Scientist: The starting design is an antibody Fv against a bacterial Rieske 2Fe-2S domain-containing protein.

The target is: MTEYKKVCPASEIPEGEAVRVEVDGVPVALVRTEGEIYACHDVCTHEEVPLSEGDIEGTTIECWLHGSCFDLLTGQPTSLPATEPVAIYPVKIDGDDVLVAVDDKKG

The Fv is: VH: DVQLQESGPSLVKPSQTLSLTCSVTGDSIKRGVWSWIRKFPGNRLEYMGYVFYPDWIYYNPSLKSRISITRDTSKNQYYLDLNSVTTEDTATYYCANLKRDYWGQGTLVTVSA VL: DIVLTQSPATLSVTPGNSVSLSCRASQSILNVLHWYQQKSHESPRLLIKYASTLESGIPSRFRGRGRGTRFRLSINSVETEDFGMYFCQQRLHLPITFGGGTKLEIK

The two are predicted to dock like this:
Amino acid sequence: MTEYKKVCPASEIPEGEAVRVEVDGVPVALVRTEGEIYACHDVCTHEEVPLSEGDIEGTTIECWLHGSCFDLLTGQPTSLPATEPVAIYPVKIDGDDVLVAVDDKKG
Amino acid sequence: DVQLQESGPSLVKPSQTLSLTCSVTGDSIKRGVWSWIRKFPGNRLEYMGYVFYPDWIYYNPSLKSRISITRDTSKNQYYLDLNSVTTEDTATYYCANLKRDYWGQGTLVTVSA
Amino acid sequence: DIVLTQSPATLSVTPGNSVSLSCRASQSILNVLHWYQQKSHESPRLLIKYASTLESGIPSRFRGRGRGTRFRLSINSVETEDFGMYFCQQRLHLPITFGGGTKLEIK
């Protein structure tokens, strides 16, 4: 059951940046990189700190606290210390609206 | 150019609440992880905690029953409240954003009867 | 909490000579160790992140190395501006913890 919710304007997500949004009580990091918008759970799986404050390089996001990287397509960690994936959420763009479905995990 | 500035009383009596303000200019606190760190006499540093969102806060377990960190985005300020202080809370208090290496200049707070 | 032990507590050096500072962790912190400098009446300043990565604007005479539990900060040809306190910091686990510091002073 995929229910997309409008979360923010796409224009509010600059290239190479992440913003934190909340969708039905779920913290979500929205990331624009290489022209695409991705959505992942905003809690790092190693320590409970915000991933949306991390650095973006290509399709990876690096935790600001300890430097674990996660693949934004799959949620899989690409470097230690994290060993568990983060959830990836489906994204739709409708005009300038970003829509996210948190009840239909991809990763 | 981003600046952080601590403000508040320099002297607090034991059992009272220590309250400090960090005023941020040149960047918005709506984003970022905003920390409090203190340096005791003898140069020991202690990470106290951070605020990210009103309901996303971290406190060092050693302080958890006494500490509150909050923010007011309309004033671009965040705050430290430390309850039931003792002389062992005498320290220089810094506000900081560690990702960006932003630090205030620090404010010495002395807890004395 | 992860304990960081710095040695020596004080290091006296003649400018132009080289020094090495030690930081030892109570358990493995991988490479998630940072070095800070703090001069009198100043705020801490980040020198080195992730054990060995020099922060932008920091002179190349500073070098970090180490992994696991043993870390060193080296300063080749100490300059008069280098005197002050040096702290290591780990961010692998919350709470973030600091070493007790090494004072670098003129001999």

How does it sit?

Colleague: All structures and outcomes here are computed, not measured. Numbering is sequential along each chain; binder residues are marked heavy or light.

Heavy V33, Y50, F52 and W56 cover the patch around target V49, P50 and W64, while heavy R31 and K99 form salt bridges with target E17 and D55, respectively. Light R91, L94 and I96 gather around target L65, and the light loops also reach target H46, E47, H66 and P81. Each candidate is compared with the parent sequence, the best design so far.

Scientist: Does light R91F + L94K make the association less stable?

Colleague: Yes, it is predicted to be less stable. Both original residues touch target L65, and the light L94 backbone hydrogen-bonds to target E47. Lysine may suit that nonpolar neighbour poorly, but the candidate has no reliable pose to show it.

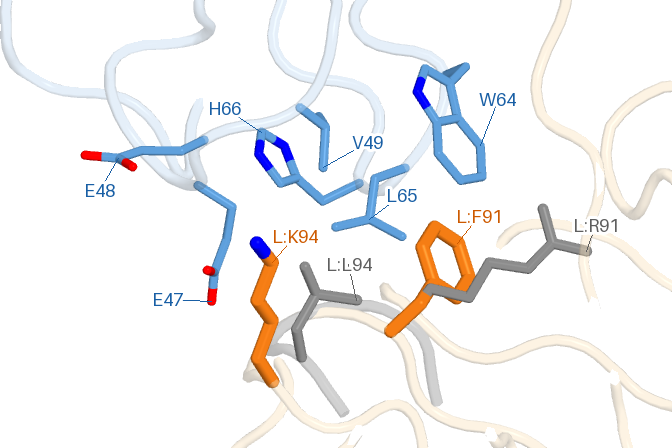
Light R91F + L94K is overlaid on the parent pose near target E47 and L65, with old side chains gray, new ones orange and target residues blue. Dashes in these pictures mark polar contacts in a single prediction; the text counts only contacts that most of the models share.

Scientist: Tell me if heavy G32V + light H93G compromises binding.

Colleague: Yes, predicted binding is compromised. The heavy G32 backbone hydrogen-bonds to target E53, and light H93 to target E47. The new arrangement is uncertain, though valine may strain the loop and glycine has no side chain to bond with.

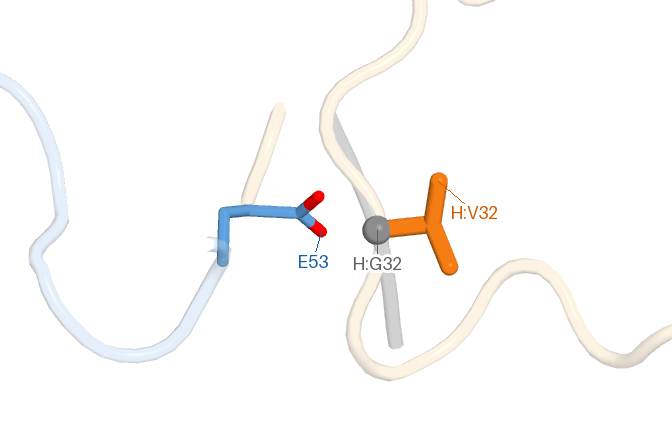
Heavy G32V is shown beside target E53.

Scientist: How does heavy Y53E + K99L look for binding?

Colleague: Poor; modelled binding deteriorates. Heavy Y53 rests against target R20, while heavy K99 bonds to the target E53 backbone and pairs with target D55. No dependable pose emerges, but removing a positive charge and adding a negative one plausibly suits this acidic surface badly.

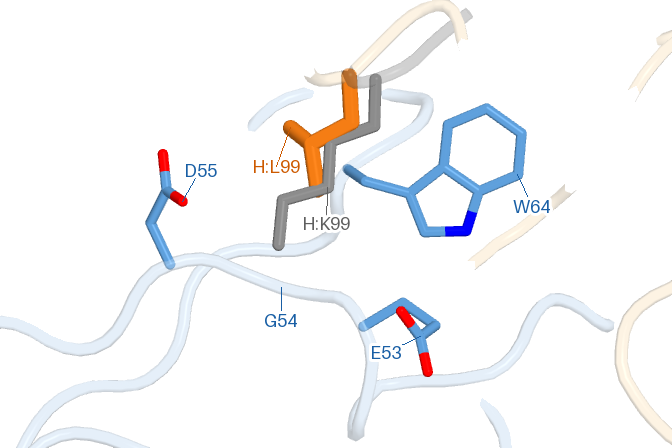
Heavy K99L is shown near target E53 and D55.

Scientist: Is light L92D + H93R a help, a hindrance, or neither?

Colleague: A large predicted help, and this becomes the parent sequence. Light L92 only packs against target H46 and P81, whereas D92 hydrogen-bonds to that histidine through backbone and side chain. Light R93 replaces a hydrogen bond to target E47 with a salt bridge and also bonds to the target H46 backbone. Light L94 gains packing against target E47 too. This edge appears to reward polar partners.

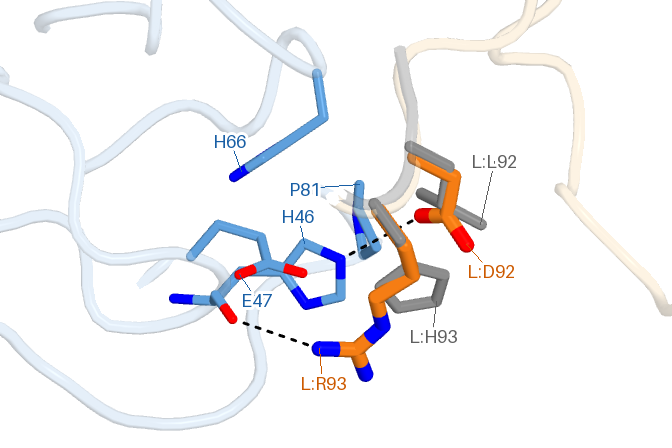
Light L92D + H93R is shown with target H46, E47 and P81.

Scientist: Does light R93H tend to improve or spoil binding?

Colleague: It tends to spoil predicted binding. Histidine hydrogen-bonds to target E47, but the salt bridge and the contacts with target H46 go. This reversal isolates arginine's contribution, which probably comes from its reach and charge.

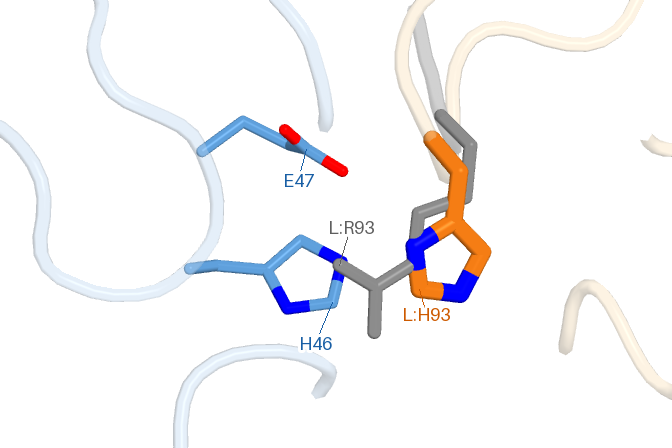
Light R93H is shown beside target H46 and E47.

Scientist: Does light V32P + R91G hurt binding?

Colleague: Yes, it is predicted to hurt badly. Light V32 touches target H66, and light R91 touches target L65. The candidate cannot be placed reliably; proline may distort one loop while glycine strips packing from the other.

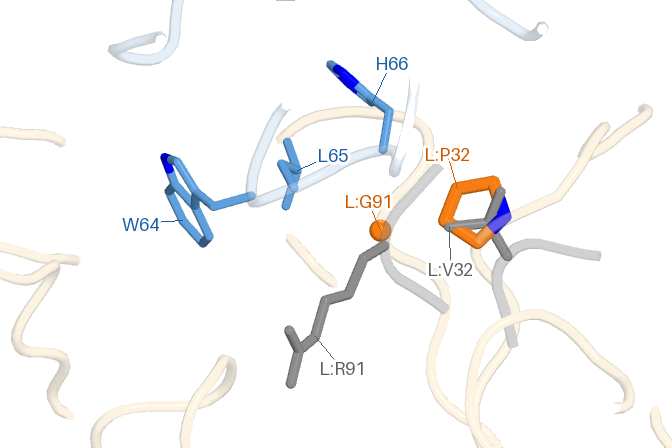
Light V32P + R91G is shown with target W64, L65 and H66.

Scientist: Does heavy F52L + light L30I make the association less stable?

Colleague: Yes, computed stability falls. Heavy L52 keeps target P50 and E53 but loses target R20, as does heavy Y53, and nearby aromatic contacts shift. Light I30 adds target L80 to the existing P81 contact. Losing the ring may outweigh that gain, though neither substitution is tested alone.

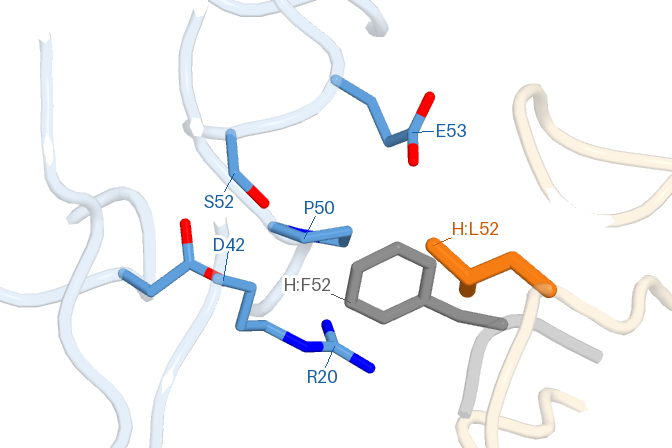
Heavy F52L is shown among target R20, P50 and E53.

Scientist: Tell me if light D92L + I96L compromises binding.

Colleague: Yes, severely, in the prediction. Leucine cannot supply the side-chain hydrogen bond from light D92 to target H46, and different branching at light 96 might disturb packing against target L65. Without a trustworthy pose, both remain inferences.

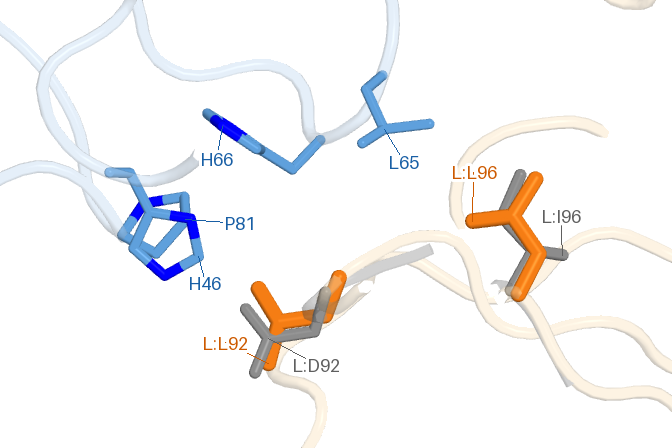
Light D92L + I96L is shown with target H46 and L65.

Scientist: How does heavy R31S + D55Y look?

Colleague: Very poor; predicted binding drops sharply. Heavy R31 pairs with target E17 and bonds to the target A18 backbone, while heavy D55 only grazes target R20. The new contacts are unresolved, but serine lacks the charge for that salt bridge.

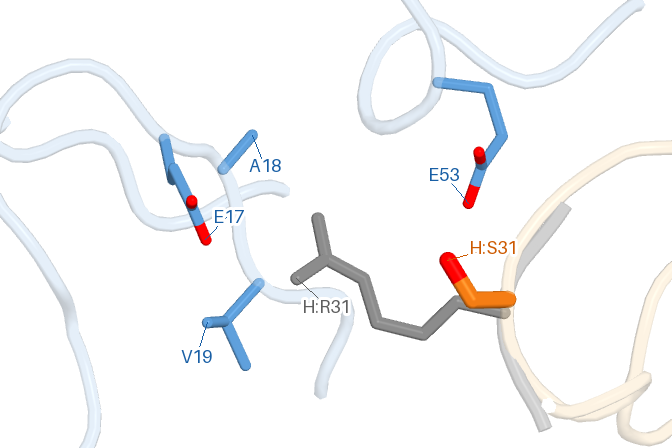
Heavy R31S is shown near target E17 and A18.

Scientist: What is your verdict on heavy V33F?

Colleague: A major hindrance to modelled binding. Valine fits against target E53 and W64. Phenylalanine yields no convincing pose, which suggests there is too little room for a ring.

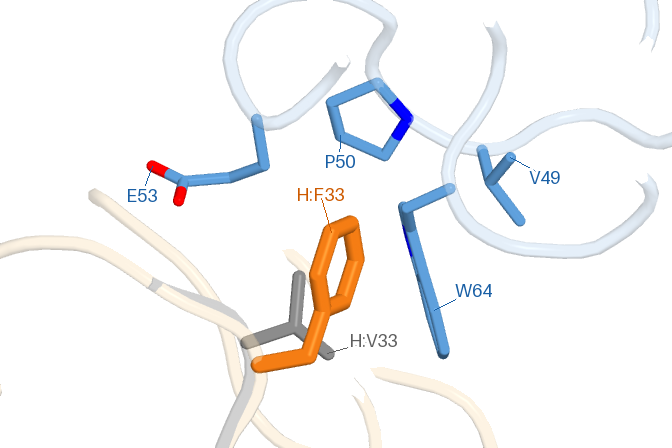
Heavy V33F is shown with target P50, E53 and W64.

Scientist: Does heavy W56F tend to improve or spoil binding?

Colleague: It is expected to spoil it greatly. Tryptophan spans target D42, V43, V49 and P50. Phenylalanine's placement is uncertain, but its smaller ring probably cannot cover so broad a patch.

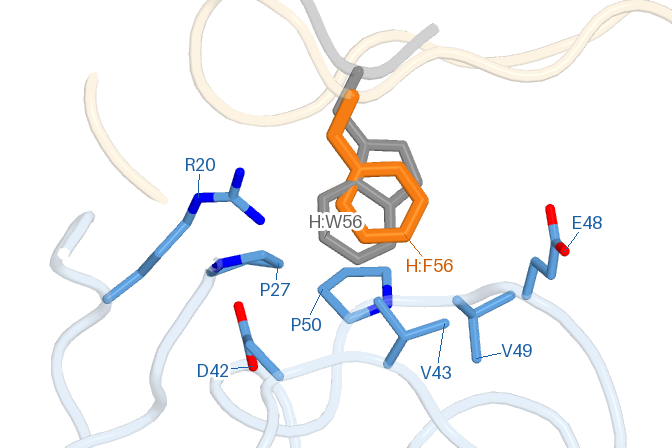
Heavy W56F is shown with target D42, V43, V49 and P50.

Scientist: Does heavy R31N + Y50H hurt binding?

Colleague: Yes, predicted binding suffers greatly. Asparagine cannot keep the salt bridge to target E17, and histidine replaces a tyrosine lying against target V49. No clear pose results, though this second setback on replacing heavy R31 suggests its charge matters.

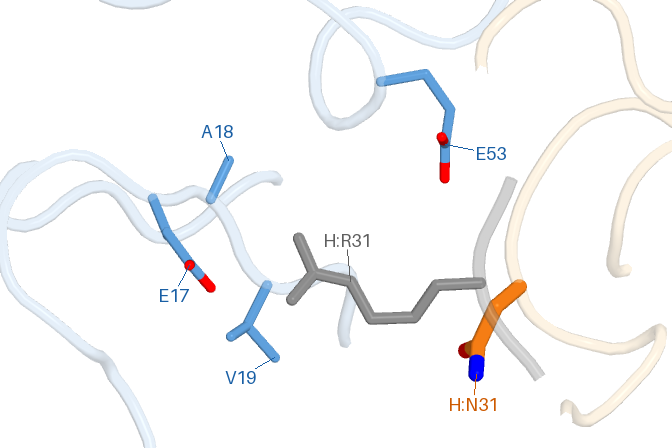
Heavy R31N is shown near target E17 and A18.

Scientist: Does heavy Y53K + light R91F make the association less stable?

Colleague: Yes, much less stable, as modelled. The original residues touch target R20 and L65, respectively. With no reliable pose, the cause is unclear, although light R91F now appears in two losing candidates.

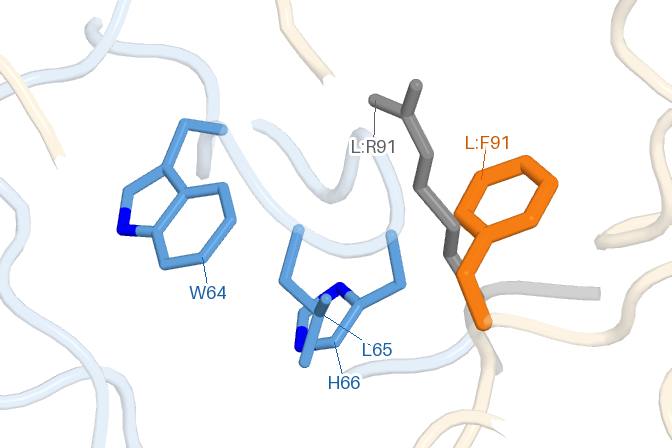
Light R91F is shown beside target W64, L65 and H66.

Scientist: Tell me if heavy Y53R + light L30F compromises binding.

Colleague: It doesn't; predicted binding strengthens, and both enter the parent sequence. Heavy R53 keeps tyrosine's contact with target R20, while light F30 covers target L80 as well as P81. That wider nonpolar contact may help, but the substitutions are not separated. The gain comes despite heavy W56 losing target D42 and light R93 losing its salt bridge.

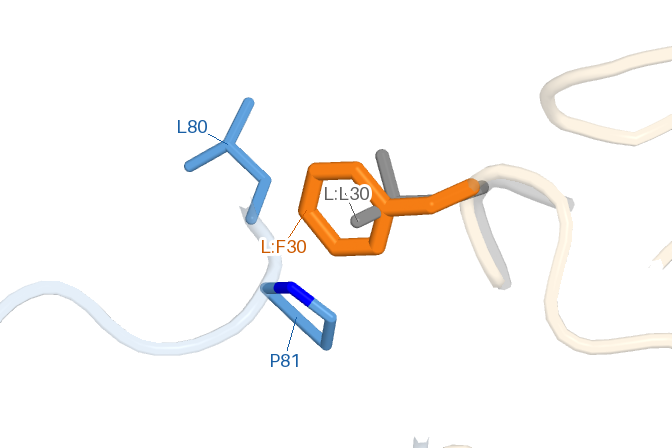
Light L30F is shown beside target L80 and P81.

Scientist: How does heavy F52W look for binding?

Colleague: Unremarkable, with predicted binding about the same, so phenylalanine stays. Tryptophan keeps target R20, P50 and E53 and adds a hydrogen bond to the last. Meanwhile, heavy Y50 trades target V49 for W64, and light R93 loses packing against target E47, perhaps cancelling the benefit.

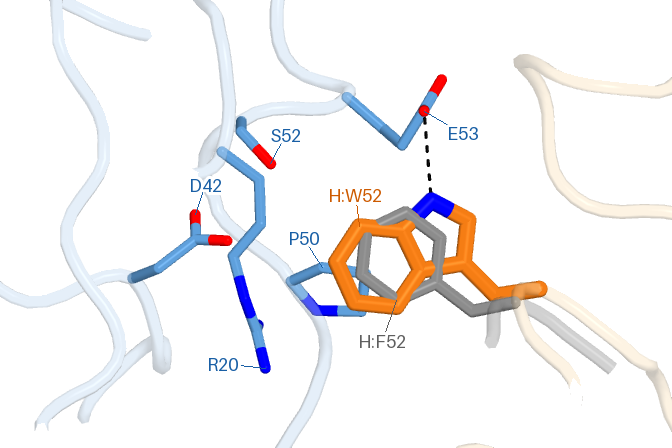
Heavy F52W is shown among target R20, P50 and E53.

Scientist: Is heavy Y50P a help, a hindrance, or neither?

Colleague: A predicted help, and it joins the parent sequence. Tyrosine touches target V49, whereas proline makes no lasting contact, so the effect is probably indirect, through loop shape. Heavy F52 gains target W64, heavy R31 packs against target E17, and heavy R53 leaves target R20 to bond with the target A18 backbone. Heavy G32 and K99 give up their hydrogen bonds to target E53.

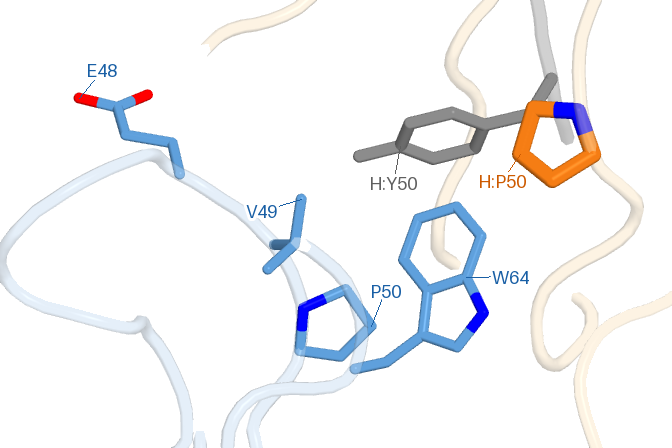
Heavy Y50P is shown with target V49, P50 and W64.

Scientist: Does heavy R31V + light R93W tend to improve or spoil binding?

Colleague: It spoils computed binding severely. In this parent, heavy R31 forms a salt bridge with target E17, and light R93 again has one with target E47. Valine makes no stable contact, while tryptophan lies against target H46 and E47 without arginine's polar bonds. Packing alone seems a poor replacement for those charge pairs.

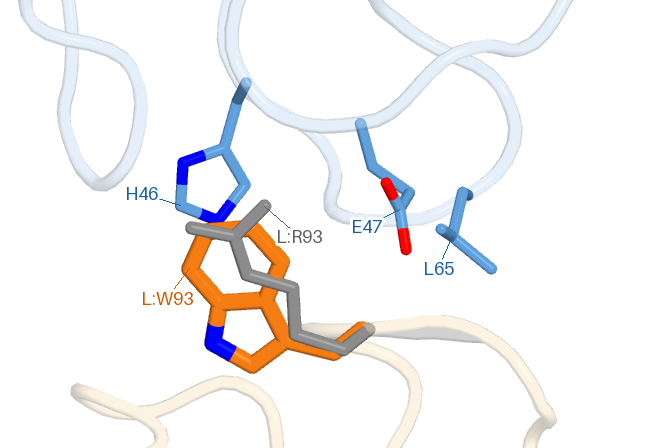
Light R93W is shown beside target H46 and E47.

Scientist: Does heavy S35I + light R91Y hurt binding?

Colleague: Yes, the predicted loss is large. Heavy S35 has no persistent target contact, and light R91 lies against target L65. Isoleucine might crowd the Fv interior, or a ring might fit poorly at light 91, but no dependable pose settles it.

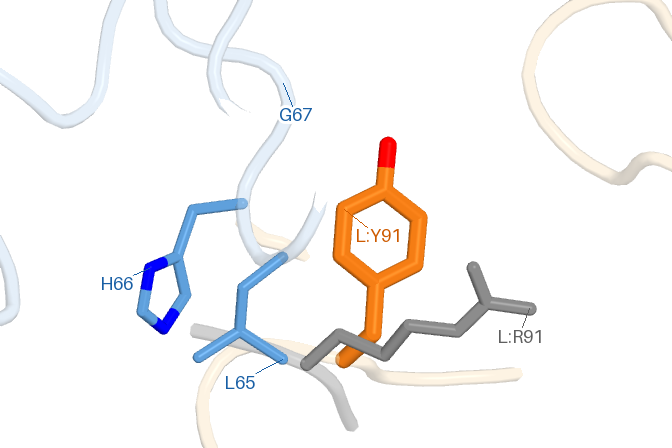
Light R91Y is shown near target L65, H66 and G67.

Scientist: Which design is best overall?

Colleague: The one carrying heavy Y50P + Y53R and light L30F + L92D + H93R. It is predicted to bind far better than the start, and its interface is modelled with confidence.

Its sequence is: VH: DVQLQESGPSLVKPSQTLSLTCSVTGDSIKRGVWSWIRKFPGNRLEYMGPVFRPDWIYYNPSLKSRISITRDTSKNQYYLDLNSVTTEDTATYYCANLKRDYWGQGTLVTVSA VL: DIVLTQSPATLSVTPGNSVSLSCRASQSIFNVLHWYQQKSHESPRLLIKYASTLESGIPSRFRGRGRGTRFRLSINSVETEDFGMYFCQQRDRLPITFGGGTKLEIK

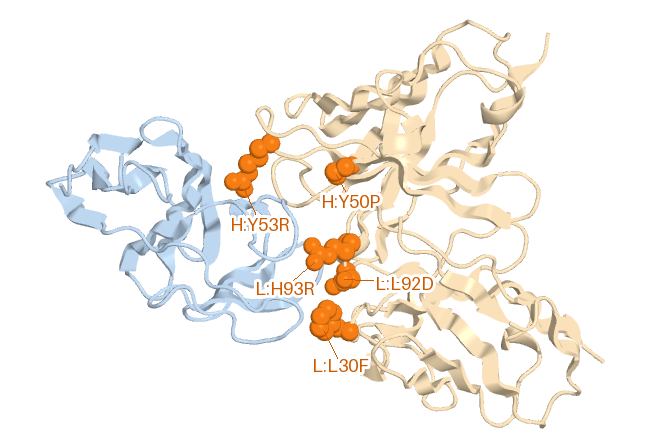
The final complex shows the target in pale blue, the binder in pale orange and the side chains changed from the start as orange spheres.

Scientist: What does this target want from a binder?

Colleague: The predictions favor well-fitted packing surrounded by complementary charges. Long positive side chains suit the acidic sites: in the final model, heavy R31 meets target E17, heavy R53 meets target E53, heavy K99 meets target D55 and E62, and light R93 meets target E47. Acidic residues have places too, with heavy D55 pairing with target R20 and light D92 hydrogen-bonding to target H46. Of these, only light R93 is tested alone.

For packing, they favor a compact valine at heavy 33, an aromatic ring at heavy 52 and a broad tryptophan at heavy 56, with proline preferred to tyrosine at heavy 50. Light F30 covers target L80 and P81, while light R91, L94 and I96 surround target L65.

They argue against enlarging heavy 33, shrinking heavy 56 or removing the positive charges that face target acids. Replacing light R91 also looks risky, although that evidence comes entirely from paired substitutions.